Target, a bacterial YjbH domain-containing protein: MRILAMGLAVLLTTSAFADRLISIPIGRKLRYKEFRLEGSFEPYQHGLFESYFATGISTAFDLEVRSQRFEGDPGYTTFDLSYNFLSPIADLAPGISTGLLDVTNATDDGRLLYLAITLRKTYSTLDGDVPGDLHLGVTSGHRLQPFIGVSVPFSKNFRIIGEHNGFRLSGGVELGLGQGIATRFFFRGQQGFMSLRWTHSF

Starting nanobody, numbered sequentially along its chain: EVQLQESGGGLVQAGGSLRLSCAASGSISSFVLMGWYRQAPGKQREVVAVIFSGGIAKYVDSVKGRFTISRDNAKNTVYLQMNSLKPEDTAVYYCNVQGFFSGGEEEWGKGTLVTVSS

This is the structural model for those sequences.
């Protein structure tokens, strides 16, 4: 009974579960042994392809591996480590996370420390009540850079997402396909992307 | 590991009162957030009330003015005083805790049934 109740609570809280909105970190975590696979493709220019693997490596820590490739270029791979202080409870309590982006200094911008807060709100939709989020935070670099993001549901399977990471506006839509699978159509600055993501627990 | 034990559920007539308790035992940790959730038959589990270690309490609209959440930090115990009970309050009530420095680790109780008869 306890294991089943804990399992039910996990399932009820994982439907909008992500440790990254589009490119900003957020104040939520993946659960231990939960993972996300994601592929993003920029179809009209450059041939940019991005692969993501993220997993809850403990009750407190998430790891994300990101590989980015351009047609004809070797690309790069980064590792992000996140620590979650508090998980959000819709309408009542914030989520709070911190972490290191690009732990191995694989990019020119290098390693960044962040602090993120997620405020979760229940929206009434025709499909029932669905959570949406406001994300706020800062990254450390040469100067502190604030970021903001939103995820606004219109149904259980459709939401609009948007963010500003301090220098670039991004936004788009996410369509849930069931069984932890979603597709996204979004822009990052002037570049358009389509993506497929899969979230699952072992 | 932290174990949670709820008590105080039962059958009560509409307009009556019940007081739920949830004591945390096992590995002792300081909890930043304690709360109560409920799940009615055929419905999703929903939050009822939460209380922070500093004593700030928050409630969903459907129970404001009728329910009071409190905590005893020395005993790691959270309480829910439920007054003016209505048949729609019938559900299994679960307590939940989150520790701040344990990475948002959540623990859930087994649940206690509250039945409000008309």
């Amino acid at each position: 009974m306890r294991i089943l109740a804990m399992g039910l609570a996990v399932l009820l809280t994982t439907s909008a579960f992500a440790d990254r909105l589009i490119s900003i970190p957020i104040g939520r975590k993946l659960r231990y042994k939960e993972f996300r696979l994601e592929g993003s493709f920029e179809p009209y220019q450059h041939g940019l392809f991005e692969s993501y693997f993220a997993t809850g490596i403990s009750t407190a820590f998430d790891l994300e591996v990101r590989s980015q490739r351009f047609e004809g270029d070797p690309g790069y791979t980064t590792f992000d480590l996140s620590y979650n202080f508090l998980s959000p409870i819709a309408d009542l309590a914030p989520g709070i996370s911190t972490g290191l982006l690009d732990v191995t200094n694989a990019t020119d911008d290098g390693r960044l420390l962040y602090l993120a807060i997620t405020l979760r709100k229940t929206y009434s939709t025709l499909d029932g009540d669905v959570p949406g989020d406001l994300h706020l935070g800062v990254t450390s670099g040469h100067r502190l850079q604030p970021f903001i993001g939103v995820s606004v549901p219109f149904s259980k399977n459709f939401r609009i997402i948007g963010e500003h990471n301090g220098f670039r506006l991004s936004g788009g839509v996410e369509l849930g396909l069931g069984q932890g699978i979603a597709t996204r159509f979004f822009f990052r600055g002037q570049q358009g992307f389509m993506s497929l993501r899969w979230t699952h627990s072992f | 590991e932290v174990q949670l034990q709820e008590s105080g559920g039962g059958l009560v007539q509409a307009g009556g009162s019940l007081r739920l308790s949830c004591a945390a035992s096992g590995s002792i940790s300081s909890f930043v957030l304690m709360g109560w959730y409920r799940q009615a038959p055929g419905k999703q589990r929903e939050v009822v009330a939460v209380i922070f270690s500093g004593g700030i309490a928050k409630y969903v609209d459907s129970v404001k003015g009728r329910f009071t959440i409190s905590r005893d930090n020395a005993k790691n115990t959270v309480y829910l005083q439920m007054n003016s009970l209505k048949p729609e309050d019938t559900a299994v009530y679960y307590c939940n805790v989150q520790g701040f420095f344990s990475g948002g680790e959540e623990e859930w109780g087994k649940g206690t049934l509250v039945t409000v008869s008309s």

All structures and binding outcomes here are computed predictions, not laboratory measurements.

## Variant 1: Ser102→Gly

Does Ser102→Gly in the binder's CDR3 bring about stronger binding than the starting design's? No, predicted binding weakens. Ser102 only grazes target Thr59, Ala60 and Tyr83, yet the variant cannot be placed confidently. Those light contacts do not explain the loss, and the starting design remains the running best.

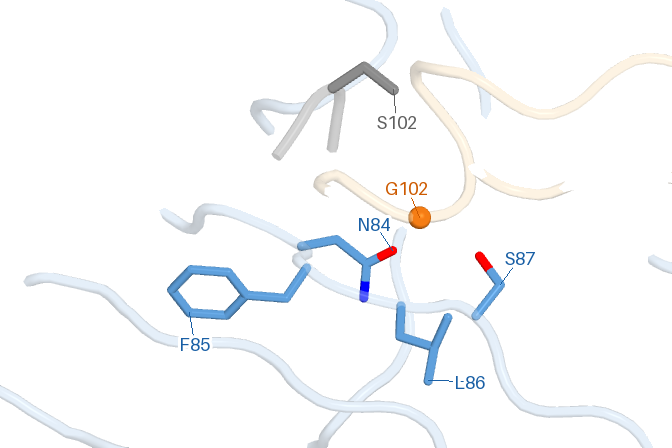
Ser102→Gly laid onto the earlier pose, with the old side chain gray, the new residue orange and target Asn84 to Ser87 blue. These views use one predicted model apiece and draw its polar contacts as dashes; the text counts only contacts that most of the models share.

## Variant 2: Gly103→Gln

Imagine a binder that differs from the running best only by Gly103→Gln in CDR3. How would its affinity compare? Predicted affinity is lower. Gly103 brushes target Thr59, Ala60 and Tyr83 to Phe85, whereas glutamine leaves the binding geometry uncertain. There may be little room for a side chain here.

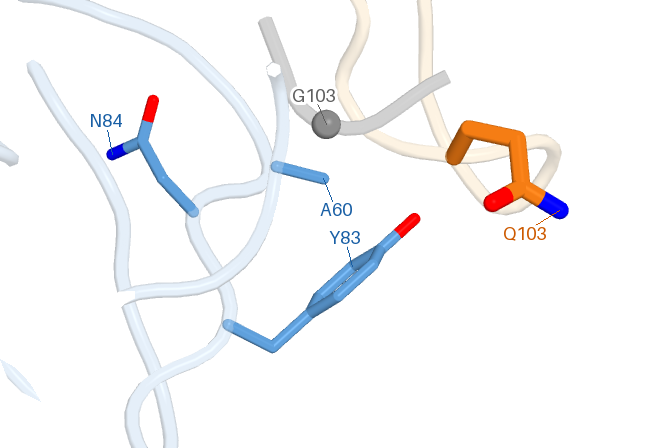
Gly103→Gln beside target Ala60, Tyr83 and Asn84.

## Variant 3: Leu33→Tyr

Could Leu33→Tyr in CDR1 cost the binder some of its grip? Yes, the modelled grip loosens. Leu33 rests against target Ile89, a pairing of nonpolar side chains. Tyrosine yields no reliable complex, perhaps because its larger, hydroxyl-tipped ring fits that surface poorly.

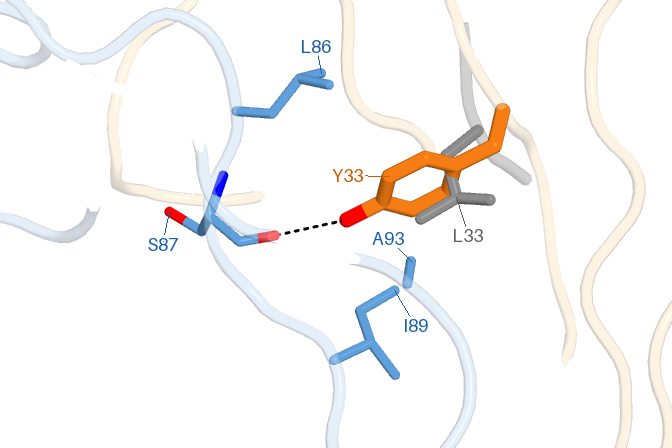
Leu33→Tyr with target Leu86, Ser87, Ile89 and Ala93.

## Variant 4: Phe100→Pro

Is binding enhanced by Phe100→Pro in CDR3? No, it is predicted to diminish. Phe100 lies against Phe85 on a target strand, while the variant has no dependable placement. Proline restricts the backbone and lacks an amide hydrogen, either of which could disturb the loop.

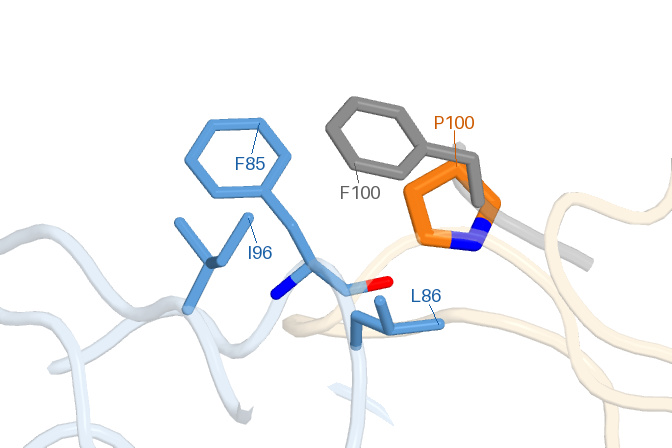
Phe100→Pro laid onto the earlier pose, near target Phe85, Leu86 and Ile96.

## Variant 5: Phe100→Leu

Is it correct to say that Phe100→Leu outperforms the running best? Yes, it is predicted to bind better. Packing against target Phe85 gives way to a hydrogen bond from the Leu100 backbone to target Tyr83, and the backbone of binder Ser102 gains one to target Thr59. A smaller, still hydrophobic side chain may let CDR3 settle differently. This variant becomes the running best.

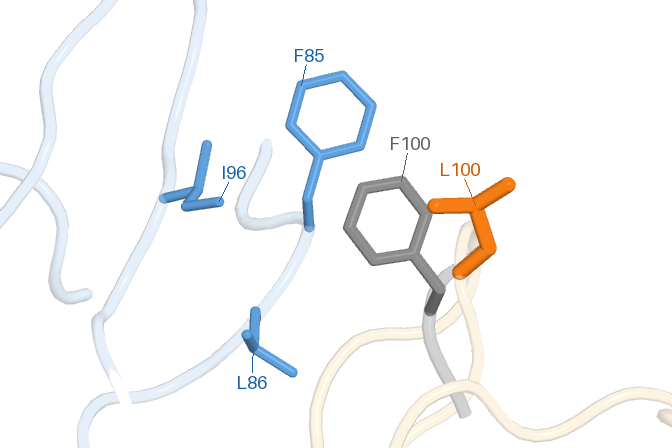
Phe100→Leu beside target Phe85, Leu86 and Ile96.

## Variant 6: Lys58→Trp

Does Lys58→Trp in CDR2 bring about stronger binding? No, predicted binding weakens sharply. Lys58 leans on Leu92 in a target loop, probably through its hydrocarbon stem. With tryptophan no convincing arrangement emerges, suggesting that a rigid, bulky ring cannot replace that flexible chain.

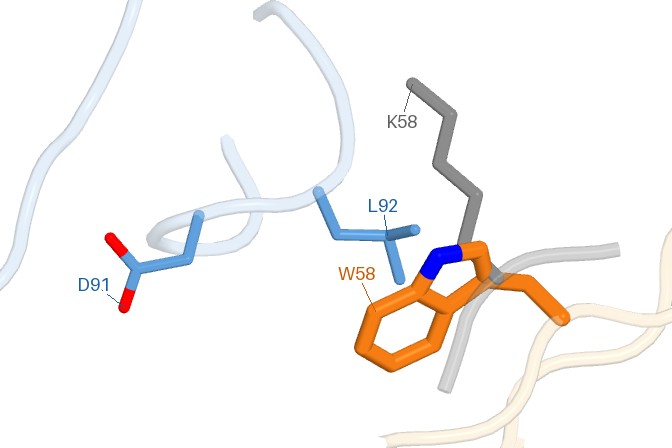
Lys58→Trp next to target Asp91 and Leu92.

## Variant 7: Gln98→Arg

Suppose the only mutation to the running best is Gln98→Arg in CDR3. How would affinity compare? It is predicted to be far lower. Gln98 sits against target Leu86 and Ser87 and hydrogen-bonds to the latter's backbone. Arginine leaves the complex unresolved, and its length and charge may both be unwelcome.

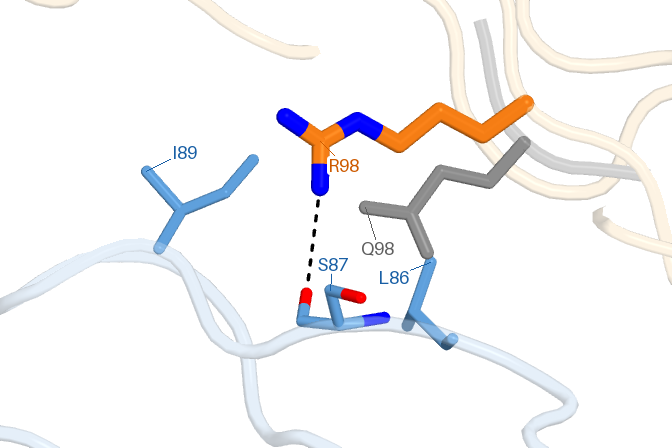
Gln98→Arg with target Leu86, Ser87 and Ile89.

## Variant 8: Gln98→Lys

Could Gln98→Lys cost the binder some grip? Yes, the computed grip loosens greatly. Glutamine's contacts with target Leu86 and Ser87 give way to an uncertain placement. Lysine is slimmer than arginine yet also fares badly, which points to a preference for the neutral amide over a positive charge.

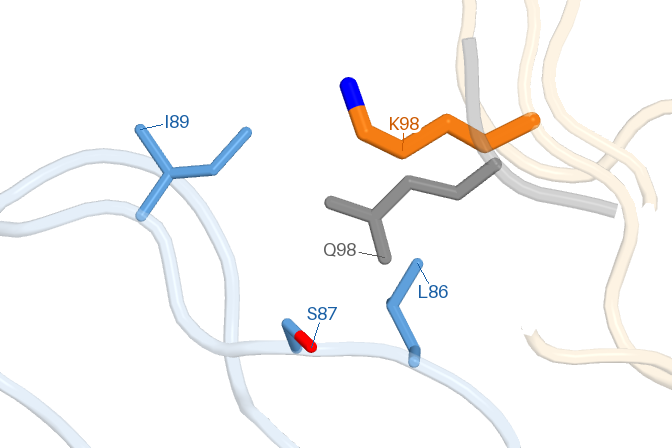
Gln98→Lys near target Leu86, Ser87 and Ile89.

## Variant 9: Lys58→Arg

Is binding enhanced by Lys58→Arg in CDR2? No, predicted binding is essentially unaltered. Arginine preserves the contact with target Leu92 and adds a hydrogen bond to its backbone. That bond may merely replace one to water, and the running best keeps lysine.

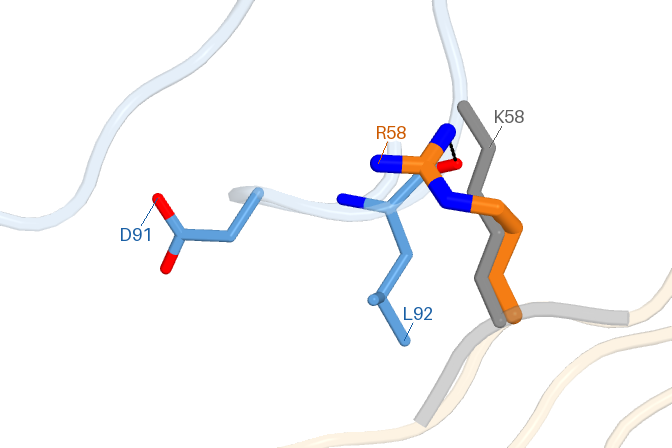
Lys58→Arg beside target Asp91 and Leu92.

## Variant 10: Val50→Ala

Is it fair to say that Val50→Ala in CDR2 outperforms the running best? No, it is predicted to bind far worse. Val50 nestles against target Leu92, and the alanine variant finds no trustworthy position. Removing two methyl groups probably leaves a gap in the hydrophobic contact.

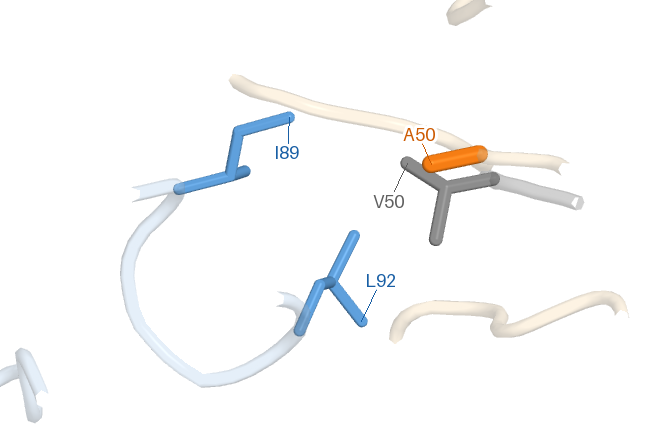
Val50→Ala with target Ile89 and Leu92.

## Variant 11: Ser102→Tyr

Does Ser102→Tyr in CDR3 strengthen binding? No, modelled binding becomes much weaker. The Ser102 backbone hydrogen-bonds to target Thr59 in the running best, but with tyrosine the interface is in doubt. A large ring may crowd this part of the loop away from the target.

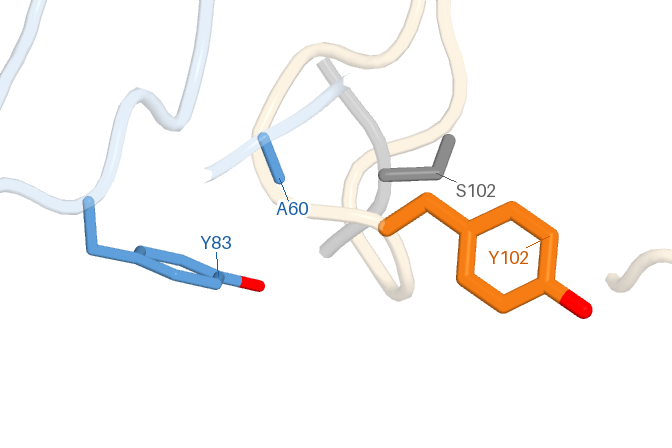
Ser102→Tyr near target Ala60 and Tyr83.

## Variant 12: Leu100→Asp

Imagine the running best with only Leu100→Asp in CDR3. How would its affinity compare? Expected affinity is far lower. Leu100 bonds through its backbone to target Tyr83, while aspartate gives no credible binding mode. A carboxylate is probably costly near the nonpolar target residues Phe85 and Leu86.

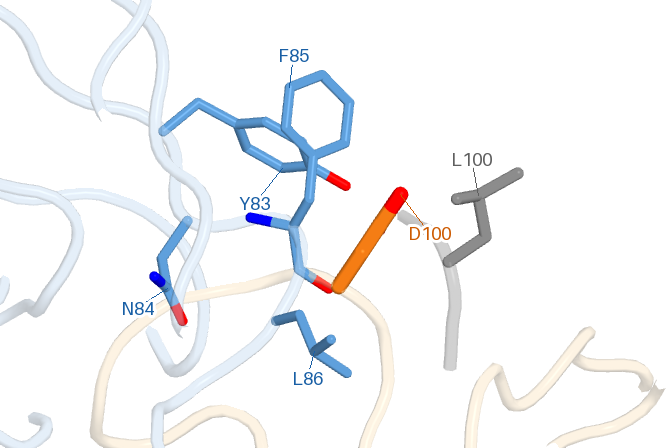
Leu100→Asp laid onto the earlier pose, alongside target Tyr83 to Leu86.

## Variant 13: Leu100→Ile

Could Leu100→Ile weaken the binder's grip? Yes, the predicted grip loosens. Both residues make the backbone hydrogen bond to target Tyr83, so the contacts do not explain the difference. Isoleucine branches closer to the backbone, which might suit the loop's shape less well.

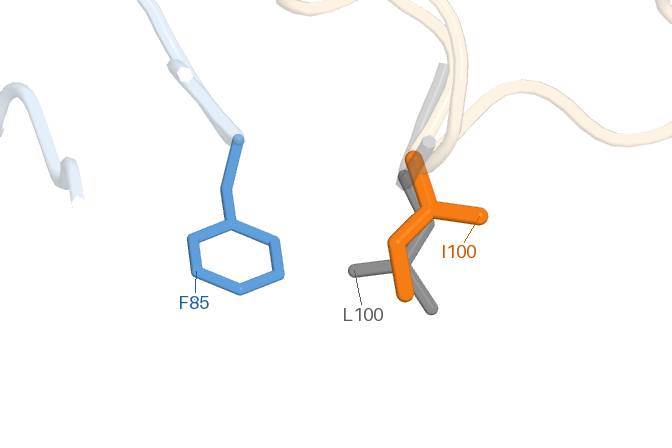
Leu100→Ile next to target Phe85.

## Variant 14: Glu106→Asp

Is binding enhanced by Glu106→Asp in CDR3? No, computed binding is diminished. Glu106 forms a salt bridge with target Lys29, and both touches and hydrogen-bonds to target Arg31 and Tyr32. Aspartate retains only the packing against Arg31 and the bond to the Tyr32 backbone. The charge is unchanged, so shorter reach is the likely cause.

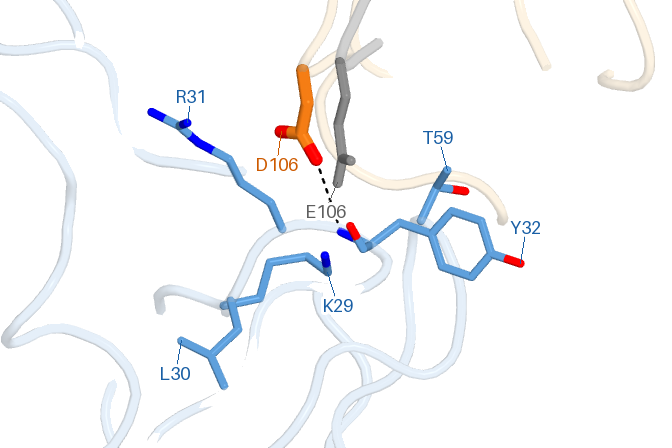
Glu106→Asp with target Lys29 to Tyr32 and Thr59.

## Variant 15: Phe101→Met

Is it correct that Phe101→Met in CDR3 outperforms the running best? No, its predicted binding falls far short. Phe101 presses against target Tyr83 and bonds to it through its own backbone. Methionine leaves the binder's position unclear, suggesting that the aromatic ring helps hold this segment in place.

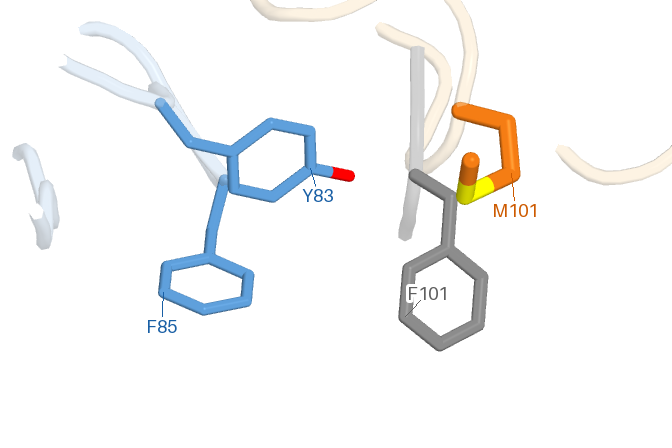
Phe101→Met beside target Tyr83 and Phe85.

## Variant 16: Leu33→Tyr

Does Leu33→Tyr bring about stronger binding now that the binder carries Leu100? No, predicted binding weakens greatly. Leu33 here contacts target Leu86 as well as Ile89, and tyrosine again produces no reliable fit. Losses in both backgrounds suggest that this patch prefers a compact aliphatic side chain.

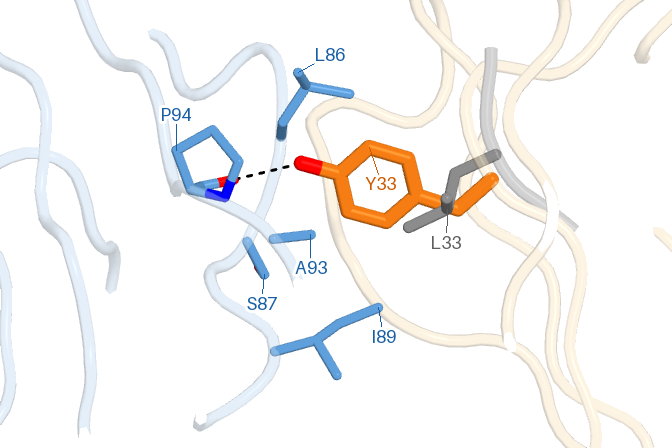
Leu33→Tyr among target Leu86, Ser87, Ile89, Ala93 and Pro94.

## Variant 17: Val32→Ile

Picture the running best changed only by Val32→Ile in CDR1. How would its affinity compare? Predicted affinity is higher. Valine just reaches target Leu86, while isoleucine also skims target Phe85. The extra carbon may improve nonpolar coverage, though such faint contacts make this tentative. The running best now carries Ile32 and Leu100.

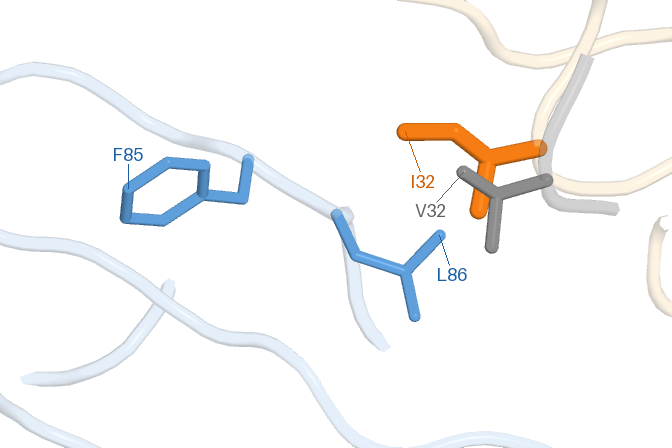
Val32→Ile near target Phe85 and Leu86.

## Variant 18: Ser102→Gly

Could Ser102→Gly cost this running best some of its grip? No, the modelled grip tightens. Ser102 here only grazes target Thr59, whereas glycine lightly meets target Ala60 and Tyr83 to Phe85. Binder Val50 gains packing against target Ile89, while binder Phe101 loses its packing against target Tyr83, so that particular ring contact seems dispensable here.

The same mutation lowers predicted binding in the starting design. Glycine's flexibility may therefore help only once Leu100, Ile32 or both are present. This variant becomes the running best.

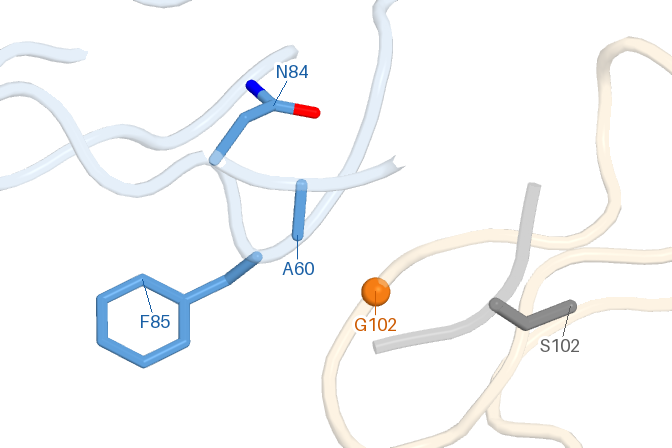
Ser102→Gly with the old binder laid onto the new pose, near target Ala60, Asn84 and Phe85.

## What the target wants

The best design overall combines Val32→Ile, Phe100→Leu and Ser102→Gly. Its interface is confidently modelled, and it is predicted to bind far better than the start.

Its sequence is: EVQLQESGGGLVQAGGSLRLSCAASGSISSFILMGWYRQAPGKQREVVAVIFSGGIAKYVDSVKGRFTISRDNAKNTVYLQMNSLKPEDTAVYYCNVQGLFGGGEEEWGKGTLVTVSS

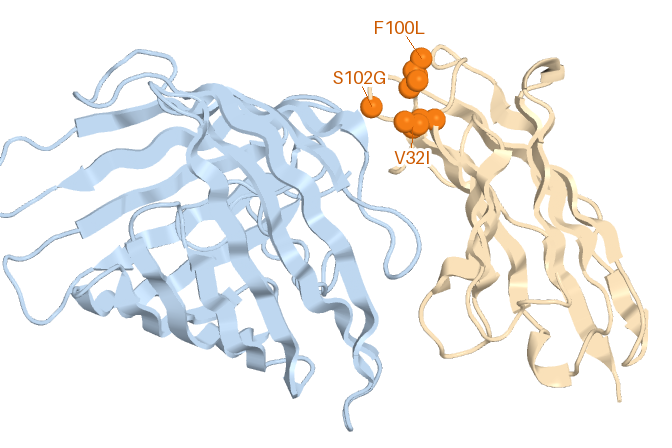
The whole final complex, with the target pale blue, the binder pale orange and side chains that differ from the start as orange spheres.

The predictions favor a closely fitted hydrophobic surface over target Leu86, Ile89, Leu92 and Ala93, supplied by binder Leu33, Val47, Val50 and Phe52, with a flexible lysine or arginine at position 58. They also favor polar anchors in CDR3: neutral Gln98 for the backbone of target Ser87, and Glu106, long enough to reach target Lys29 while lying against Arg31 and Tyr32. Binder Glu105 adds a hydrogen bond to target Ser87, and the backbone of binder Phe101 makes one to target Tyr83.

Elsewhere in the binder, the preferred residues are isoleucine at 32, leucine at 100, phenylalanine at 101 and glycine at 103. Glycine at 102 is favored in the design that already carries Ile32 and Leu100.

The predictions argue against large rings at binder positions 33, 58 and 102, positive charge at 98, shorter side chains at 50 and 106, and proline, aspartate or isoleucine at 100.